Interviewer: An aspartate sits in a loop of our target, a bacterial DUF2325 domain-containing protein, placing a negative charge among the strands and helices of the site.

The target sequence is MSVVIIGGNDRMSTRYKEICKSFDVKAKVFIKYATDLDKKIGSPDFAVVFTDTVSHKMLNSLNARAEKLNFPVELCHSSSVSALKKVLCKYCGGNCEKCRLAQ

The starting nanobody is EVQLVESGGGVVQPGGSLRLSCAASGSTFGIRAMYWYRQAAGIERELIATIFGDVYTRYVDSVKGRFTISRDNSENTMYLQMNSLRAEDTGLYYCAAFKSSGFSREYYWGQGTLVTVSS

The predicted pose of the binder on its target:
């Protein structure tokens, strides 16, 4: 299972990846716009947008990719560890002990 | 290496119901999302319903509230329950699946099942 995360706190990038790994989810994290972002996003199973810090350019690139490939995009107002865990639990499908503990 | 076979199409009166099935066989490990598309004569295929695992569903507005997508992972089978059918629902219905590997995808298509809604 794979996720693309756009936005969030710049200092949290490694922590977001570690949290995803603890749910057996591979992650790519983009805090700021990167050249060829649509190509770098790839074809994840789903995406998470931390809306407080995402630029319009990043969001447009993600939405275009998601529409083309039909993967879900979750909008999160909070970029906290707890908010990320709730989204991961939603997509874990009950296959992960961490999903049960987060409930 | 993944094969998708649709079934359950047929002729039904307006207001009627049909249940479509899509059976997946072969190397089905890693299938995350499955889709229903439909194609009316002379029109491009339209995505109408998506299911990711058994926790995310999305529908195009024209079928929302009438169609329900579901999945039985133990049998590798997806269903589309179609209620309150209308003449504009007539078309060839395809299932599709993607098999994920990290951040890459491989798409598979069925051959389609025909649904005709007519009085």
């Amino acid at each position: 299972m794979s996720v693309v995360i756009i936005g969030g706190n710049d200092r949290m990038s490694t922590r977001y990846k570690e949290i995803c790994k603890s749910f057996d989810v591979k992650a790519k994290v983009f805090i700021k716009y990167a050249t060829d972002l649509d190509k770098k996003i790839g074809s994840p199973d789903f995406a998470v947008v931390f809306t407080d810090t995402v630029s319009h350019k990043m969001l447009n690139s993600l939405n275009a990719r998601a529409e083309k490939l039909n993967f879900p995009v979750e909008l999160c107002h909070s970029s906290s560890v707890s908010a990320l865990k709730k989204v991961l639990c939603k997509y874990c499908g009950g296959n992960c002990e961490k999903c049960r503990l987060a409930q | 290496e993944v094969q998708l076979v649709e079934s359950g199409g047929g002729v039904v009166q307006p207001g009627g119901s049909l249940r479509l099935s899509c059976a997946a066989s072969g190397s089905t490990f890693g299938i995350r999302a499955m889709y229903w598309y439909r194609q009316a004569a002379g029109i491009e295929r339209e995505l109408i319903a998506t299911i990711f695992g058994d926790v995310y569903t999305r529908y195009v507005d024209s079928v929302k509230g009438r169609f329900t997508i579901s999945r039985d992972n133990s049998e590798n089978t997806m269903y589309l329950q179609m209620n309150s059918l209308r003449a504009e629902d007539t078309g060839l219905y395809y299932c599709a699946a993607f098999k994920s590997s990290g951040f890459s995808r491989e798409y598979y298509w069925g051959q389609g099942t025909l649904v005709t809604v007519s009085s």

How do they meet?

Designer: Every structure and outcome here is computed, and none is measured. Numbering runs sequentially along each chain, without an antibody scheme. That aspartate, Asp45, touches the binder's Arg32 in CDR1, Phe52 in CDR2 and Ser100 in CDR3. Further along CDR3, Phe103 lies against the target's strands and Arg105 reaches its loops.

Interviewer: What happens with p.Val55Thr and p.Phe103Leu in the binder?

Designer: Predicted affinity decreases. Phe103 rests against target Ser2 to Val4, Lys26 to Lys28 and Pro44, while Val55 only grazes target Lys90 and Gly93. The variant cannot be placed reliably. Leucine may cover the strands less well than a broad ring, though either edit could be responsible.

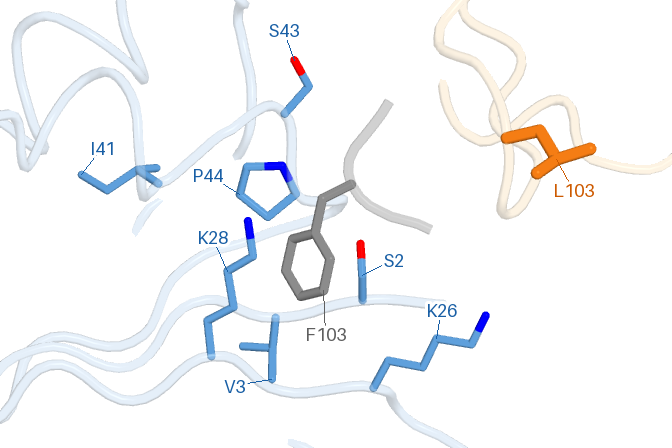
The p.Phe103Leu edit is overlaid on the earlier pose near target Val3, Lys26 and Lys28, with the old side chain gray, the new orange and target residues blue. These views use one predicted model apiece and draw its polar contacts as dashes; some don't hold up in repeat predictions, and the text doesn't count them.

Interviewer: And p.Arg105Ser with p.Tyr107Thr, both in CDR3?

Designer: This variant scores below the starting design. Arg105 hydrogen-bonds to the backbone of target Pro44 and Leu69 and leans on Phe71, whereas Tyr107 just brushes that leucine. No dependable pose emerges. Serine is probably too short for arginine's contacts, but its effect is not isolated.

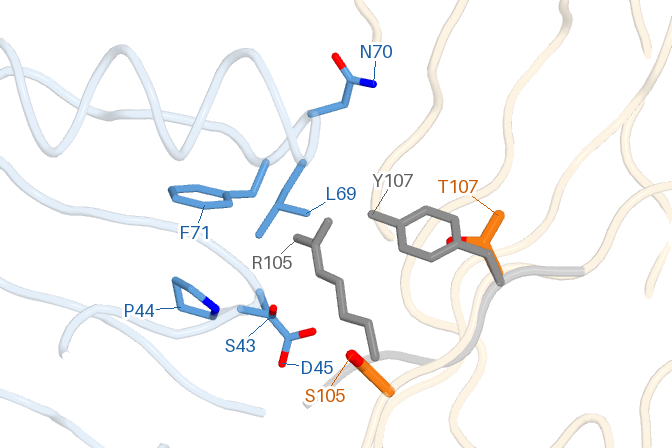
The p.Arg105Ser and p.Tyr107Thr edits are overlaid near target Pro44, Leu69 and Phe71.

Interviewer: What about p.Gly102Leu alone?

Designer: The modelled interaction gets weaker. The backbone of Gly102 hydrogen-bonds to target Ser2, and with leucine the binder's placement becomes uncertain. Glycine permits close approaches and unusual backbone angles, so a bulky replacement may crowd the target or reshape CDR3.

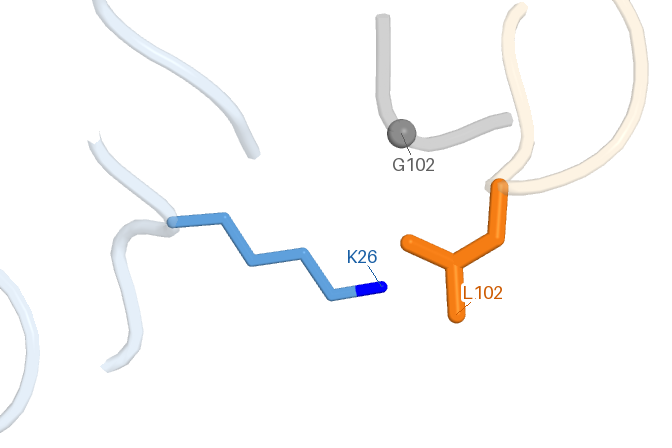
The p.Gly102Leu edit is overlaid beside target Lys26.

Interviewer: How does p.Ser104Asp fare with p.Arg105Ser?

Designer: The pair is predicted to diminish binding, so the starting design remains the current lead. Ser104 only skims target Ser43, and the variant has no trustworthy pose. Losing arginine's backbone bonds may hurt, as may adding negative charge near the target's Asp45 loop.

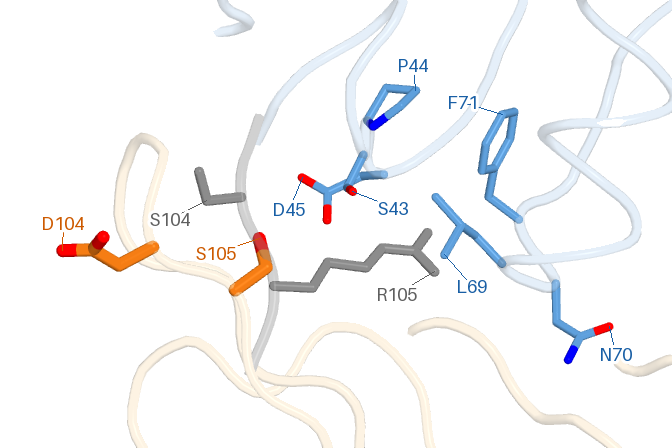
The p.Ser104Asp and p.Arg105Ser edits are overlaid near target Ser43, Asp45 and Leu69.

Interviewer: And p.Phe98Lys with p.Arg105Ser?

Designer: Predicted affinity increases greatly, and both edits enter the current lead. In CDR3, Phe98 hardly reaches target Asp45, but Lys98 forms a salt bridge with it and hydrogen-bonds to the backbone of target Ser43. Ser105 keeps only faint contact with target Ser43 and Leu69, while binder Arg32 and Val55 both gain contact with target Tyr91. The charge pairing is the likeliest explanation, although the smaller serine may help make room.

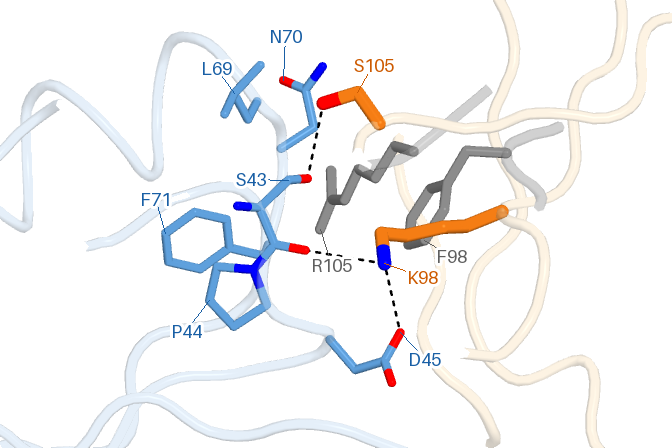
The p.Phe98Lys and p.Arg105Ser edits appear with target Ser43, Asp45 and Leu69.

Interviewer: From there, what do p.Tyr35Asn and p.Ser104Phe do?

Designer: They score below the current lead. Tyr35, in CDR1, lies against target Asn70 and bonds to its backbone. Asn35 still hydrogen-bonds to that residue but lacks the packing, and Phe104 makes as little of target Ser43 as serine does. Binder Arg32 and Val55 also lose their hold on target Tyr91. Other contacts form, so the cause is unclear.

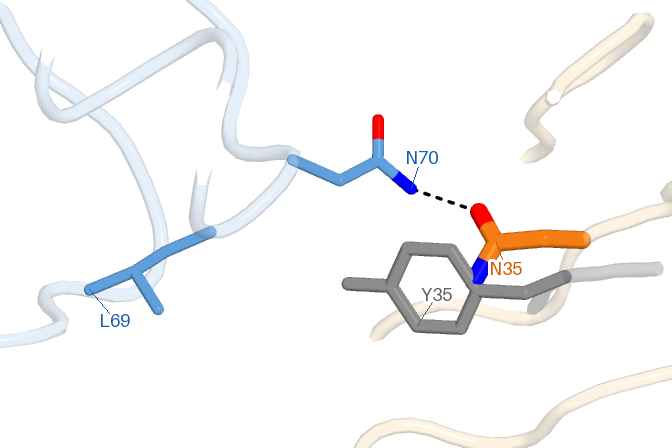
The p.Tyr35Asn edit appears beside target Leu69 and Asn70.

Interviewer: What about p.Lys98Tyr with p.Tyr107Thr?

Designer: That is predicted to be severely damaging, and no reliable pose remains. Tyrosine lacks the charge for Lys98's salt bridge to target Asp45, and threonine may fall short of the target's Leu69 backbone, which Tyr107 hydrogen-bonds to in the current lead. Either loss could matter.

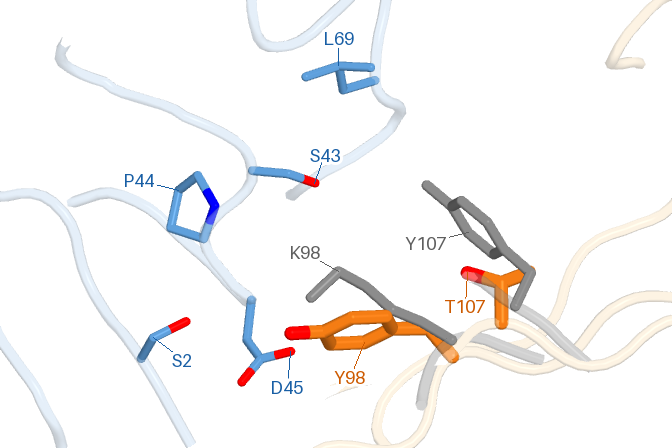
The p.Lys98Tyr and p.Tyr107Thr edits are overlaid near target Ser43, Asp45 and Leu69.

Interviewer: Over in CDR2, what does p.Phe52Leu do?

Designer: The modelled interaction gets much weaker. Phe52 sits against target Asp45, Pro72 and Tyr91. Leucine keeps the proline and tyrosine but misses the aspartate. Elsewhere, binder Tyr35 and Tyr37 release target Asn70, while binder Ser101 gains target Met1 and Ser2. Aromatic rings pack well on proline and tyrosine, so hydrophobicity alone seems insufficient here.

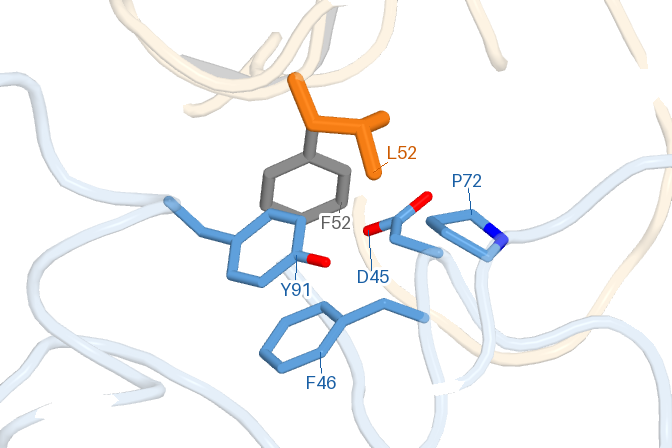
The p.Phe52Leu edit appears with target Asp45, Pro72 and Tyr91, the old binder overlaid on the new pose.

Interviewer: And p.Phe52His together with p.Gly102Val?

Designer: Predicted affinity decreases sharply, leaving no credible arrangement to inspect. Histidine offers target Pro72 and Tyr91 a smaller, more polar ring, and valine adds branching where glycine bonds to target Ser2. Both are plausible liabilities, and this variant cannot separate them.

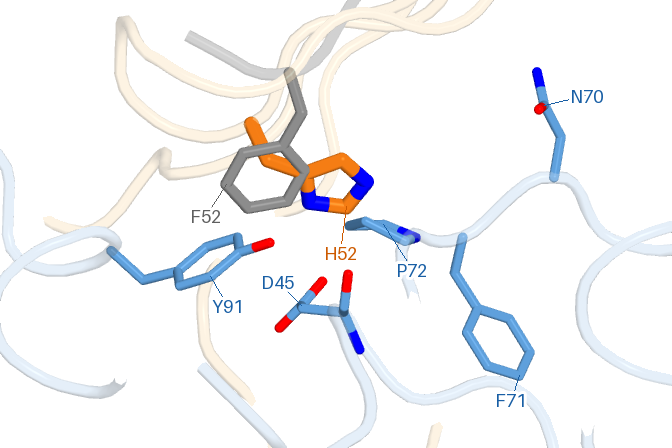
The p.Phe52His edit appears among target Asp45, Pro72 and Tyr91.

Interviewer: How about p.Phe52Ile?

Designer: It scores below the current lead. Isoleucine touches the same target residues as phenylalanine, but binder Arg32 loses its bond to target Tyr91, and binder Tyr35 leaves target Asn70. New packing by binder Val55 and Tyr56 does not compensate. I infer that a flat ring seats the binder better than a branched chain.

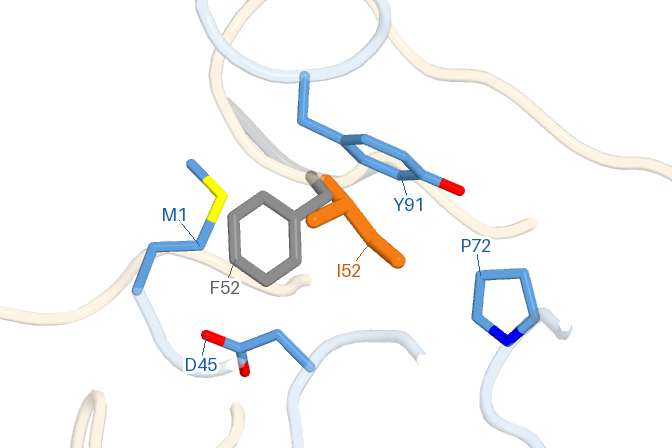
The p.Phe52Ile edit appears with target Asp45, Pro72 and Tyr91, the old binder overlaid on the new pose.

Interviewer: What comes of p.Lys98Gln with p.Ser101Tyr?

Designer: They are predicted to diminish binding greatly, and the pose is unresolved. Glutamine can donate hydrogen bonds but cannot form lysine's salt bridge with target Asp45. Ser101 has no consistent target contact, though a large tyrosine there could disturb CDR3.

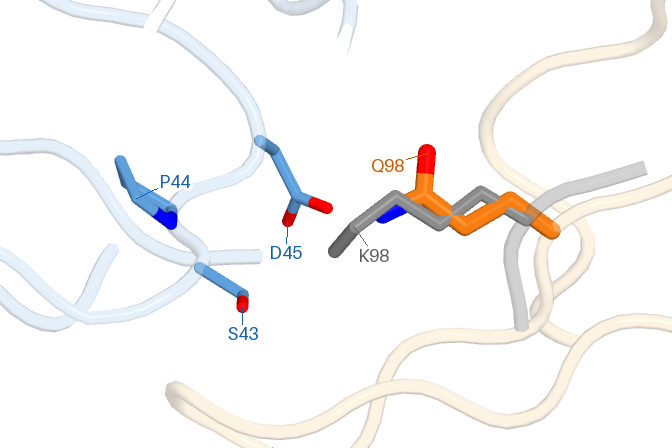
The p.Lys98Gln edit appears beside target Ser43, Pro44 and Asp45.

Interviewer: And p.Lys98Phe with p.Ser104Glu?

Designer: This variant scores far below the current lead and cannot be positioned with confidence. Restoring phenylalanine removes the positive partner for target Asp45, while glutamate brings negative charge to a position that grazes target Ser43. Both plausibly worsen the charge match with that loop.

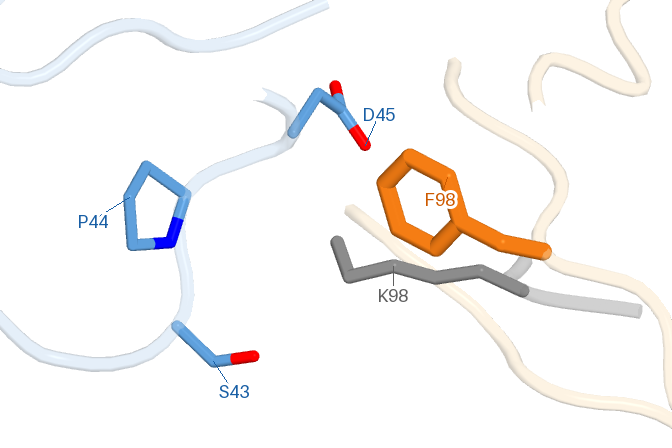
The p.Lys98Phe edit is overlaid near target Ser43, Pro44 and Asp45.

Interviewer: What if p.Lys98Tyr comes with p.Glu106Ser?

Designer: The modelled interaction again gets far weaker, with no settled pose. Glu106 makes no lasting target contact, so suspicion falls on losing lysine's bonds to target Ser43 and Asp45. Every replacement of Lys98 so far agrees, although each comes with another edit.

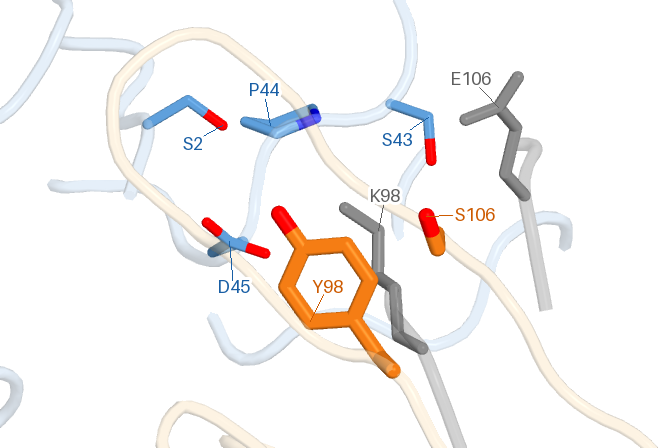
The p.Lys98Tyr and p.Glu106Ser edits are overlaid near target Ser2, Ser43 and Asp45.

Interviewer: In CDR1, how do p.Arg32Leu and p.Tyr35Asn fare?

Designer: Together they are predicted to be very damaging. Arg32 hydrogen-bonds to the backbone of target Tyr91, which leucine's side chain cannot do, and Leu32 merely brushes target Met1 and Asp45. Asn35 bonds to target Asn70 without tyrosine's packing. Binder Val55 also loses target Lys90 and Tyr91, though binder Tyr56 picks them up. The fit against that helix may suffer.

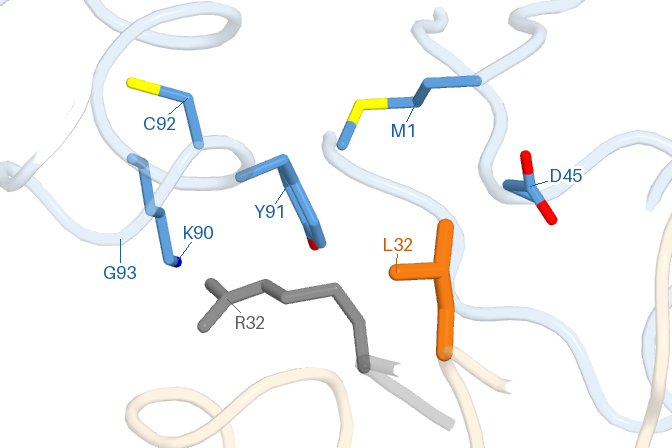
The p.Arg32Leu edit appears with target Met1, Asp45 and Tyr91.

Interviewer: What does p.Ser100Asn do?

Designer: It is predicted to boost binding and joins the current lead. Ser100 lightly touches target Met1, and the longer asparagine also skims target Asp45. Meanwhile, binder Tyr35 and Tyr37 lose their bonds to target Asn70. These contacts do not explain the gain.

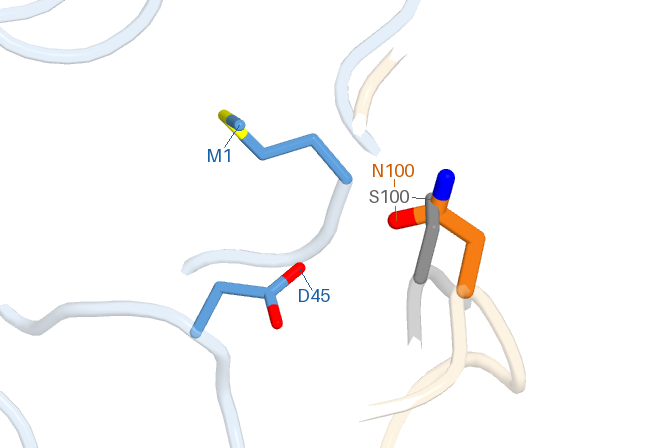
The p.Ser100Asn edit appears beside target Met1 and Asp45.

Interviewer: And p.Arg32Leu by itself on that background?

Designer: Predicted affinity decreases steeply. Arg32 rests on target Met1 while bonding to the target's Tyr91 backbone, and the leucine variant has no convincing pose. This time the edit is isolated, suggesting that the position needs arginine's reach and hydrogen-bonding tip, or perhaps its charge.

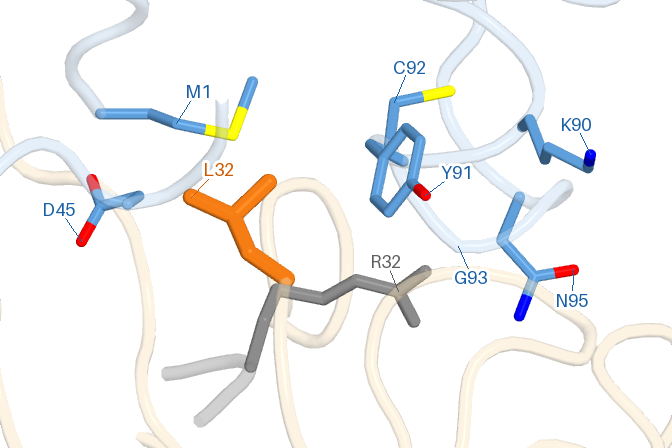
The p.Arg32Leu edit appears with target Met1, Tyr91 and Asn95.

Interviewer: Which design comes out best overall?

Designer: The one carrying p.Phe98Lys, p.Ser100Asn and p.Arg105Ser. It scores far above the start, with moderate confidence in its predicted interface.

Its sequence is EVQLVESGGGVVQPGGSLRLSCAASGSTFGIRAMYWYRQAAGIERELIATIFGDVYTRYVDSVKGRFTISRDNSENTMYLQMNSLRAEDTGLYYCAAKKNSGFSSEYYWGQGTLVTVSS

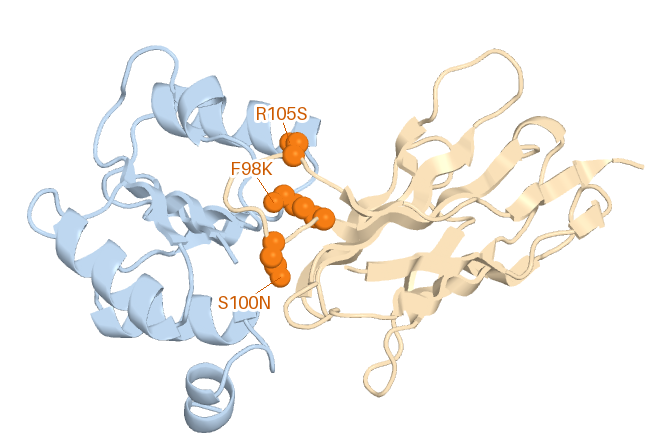
The whole final complex shows the target in pale blue and the binder in pale orange, with side chains that differ from the start as orange spheres.

Interviewer: So what does this target want from a binder?

Designer: The predictions favor long, positively charged side chains in specific places: Lys98 for target Asp45 and Ser43, and Arg32 for the target's Tyr91 backbone. They favor flat aromatic rings, with Phe52 against target Pro72 and Tyr91 and, on less direct evidence, Phe103 across the strands. Beside it, Gly102 brings the binder's backbone up to target Ser2.

Binder Asn100 is preferred to serine for unclear reasons. Ser105, which ends up hydrogen-bonded to target Ser43, features in a gain only alongside Lys98, and hydrogen bonds to target Asn70 appear dispensable. In the binder, the predictions argue against aliphatic replacements for Phe52, leucine at position 32 and bulk at 102. From paired edits, they also discourage an uncharged residue at 98 or an acidic one at 104.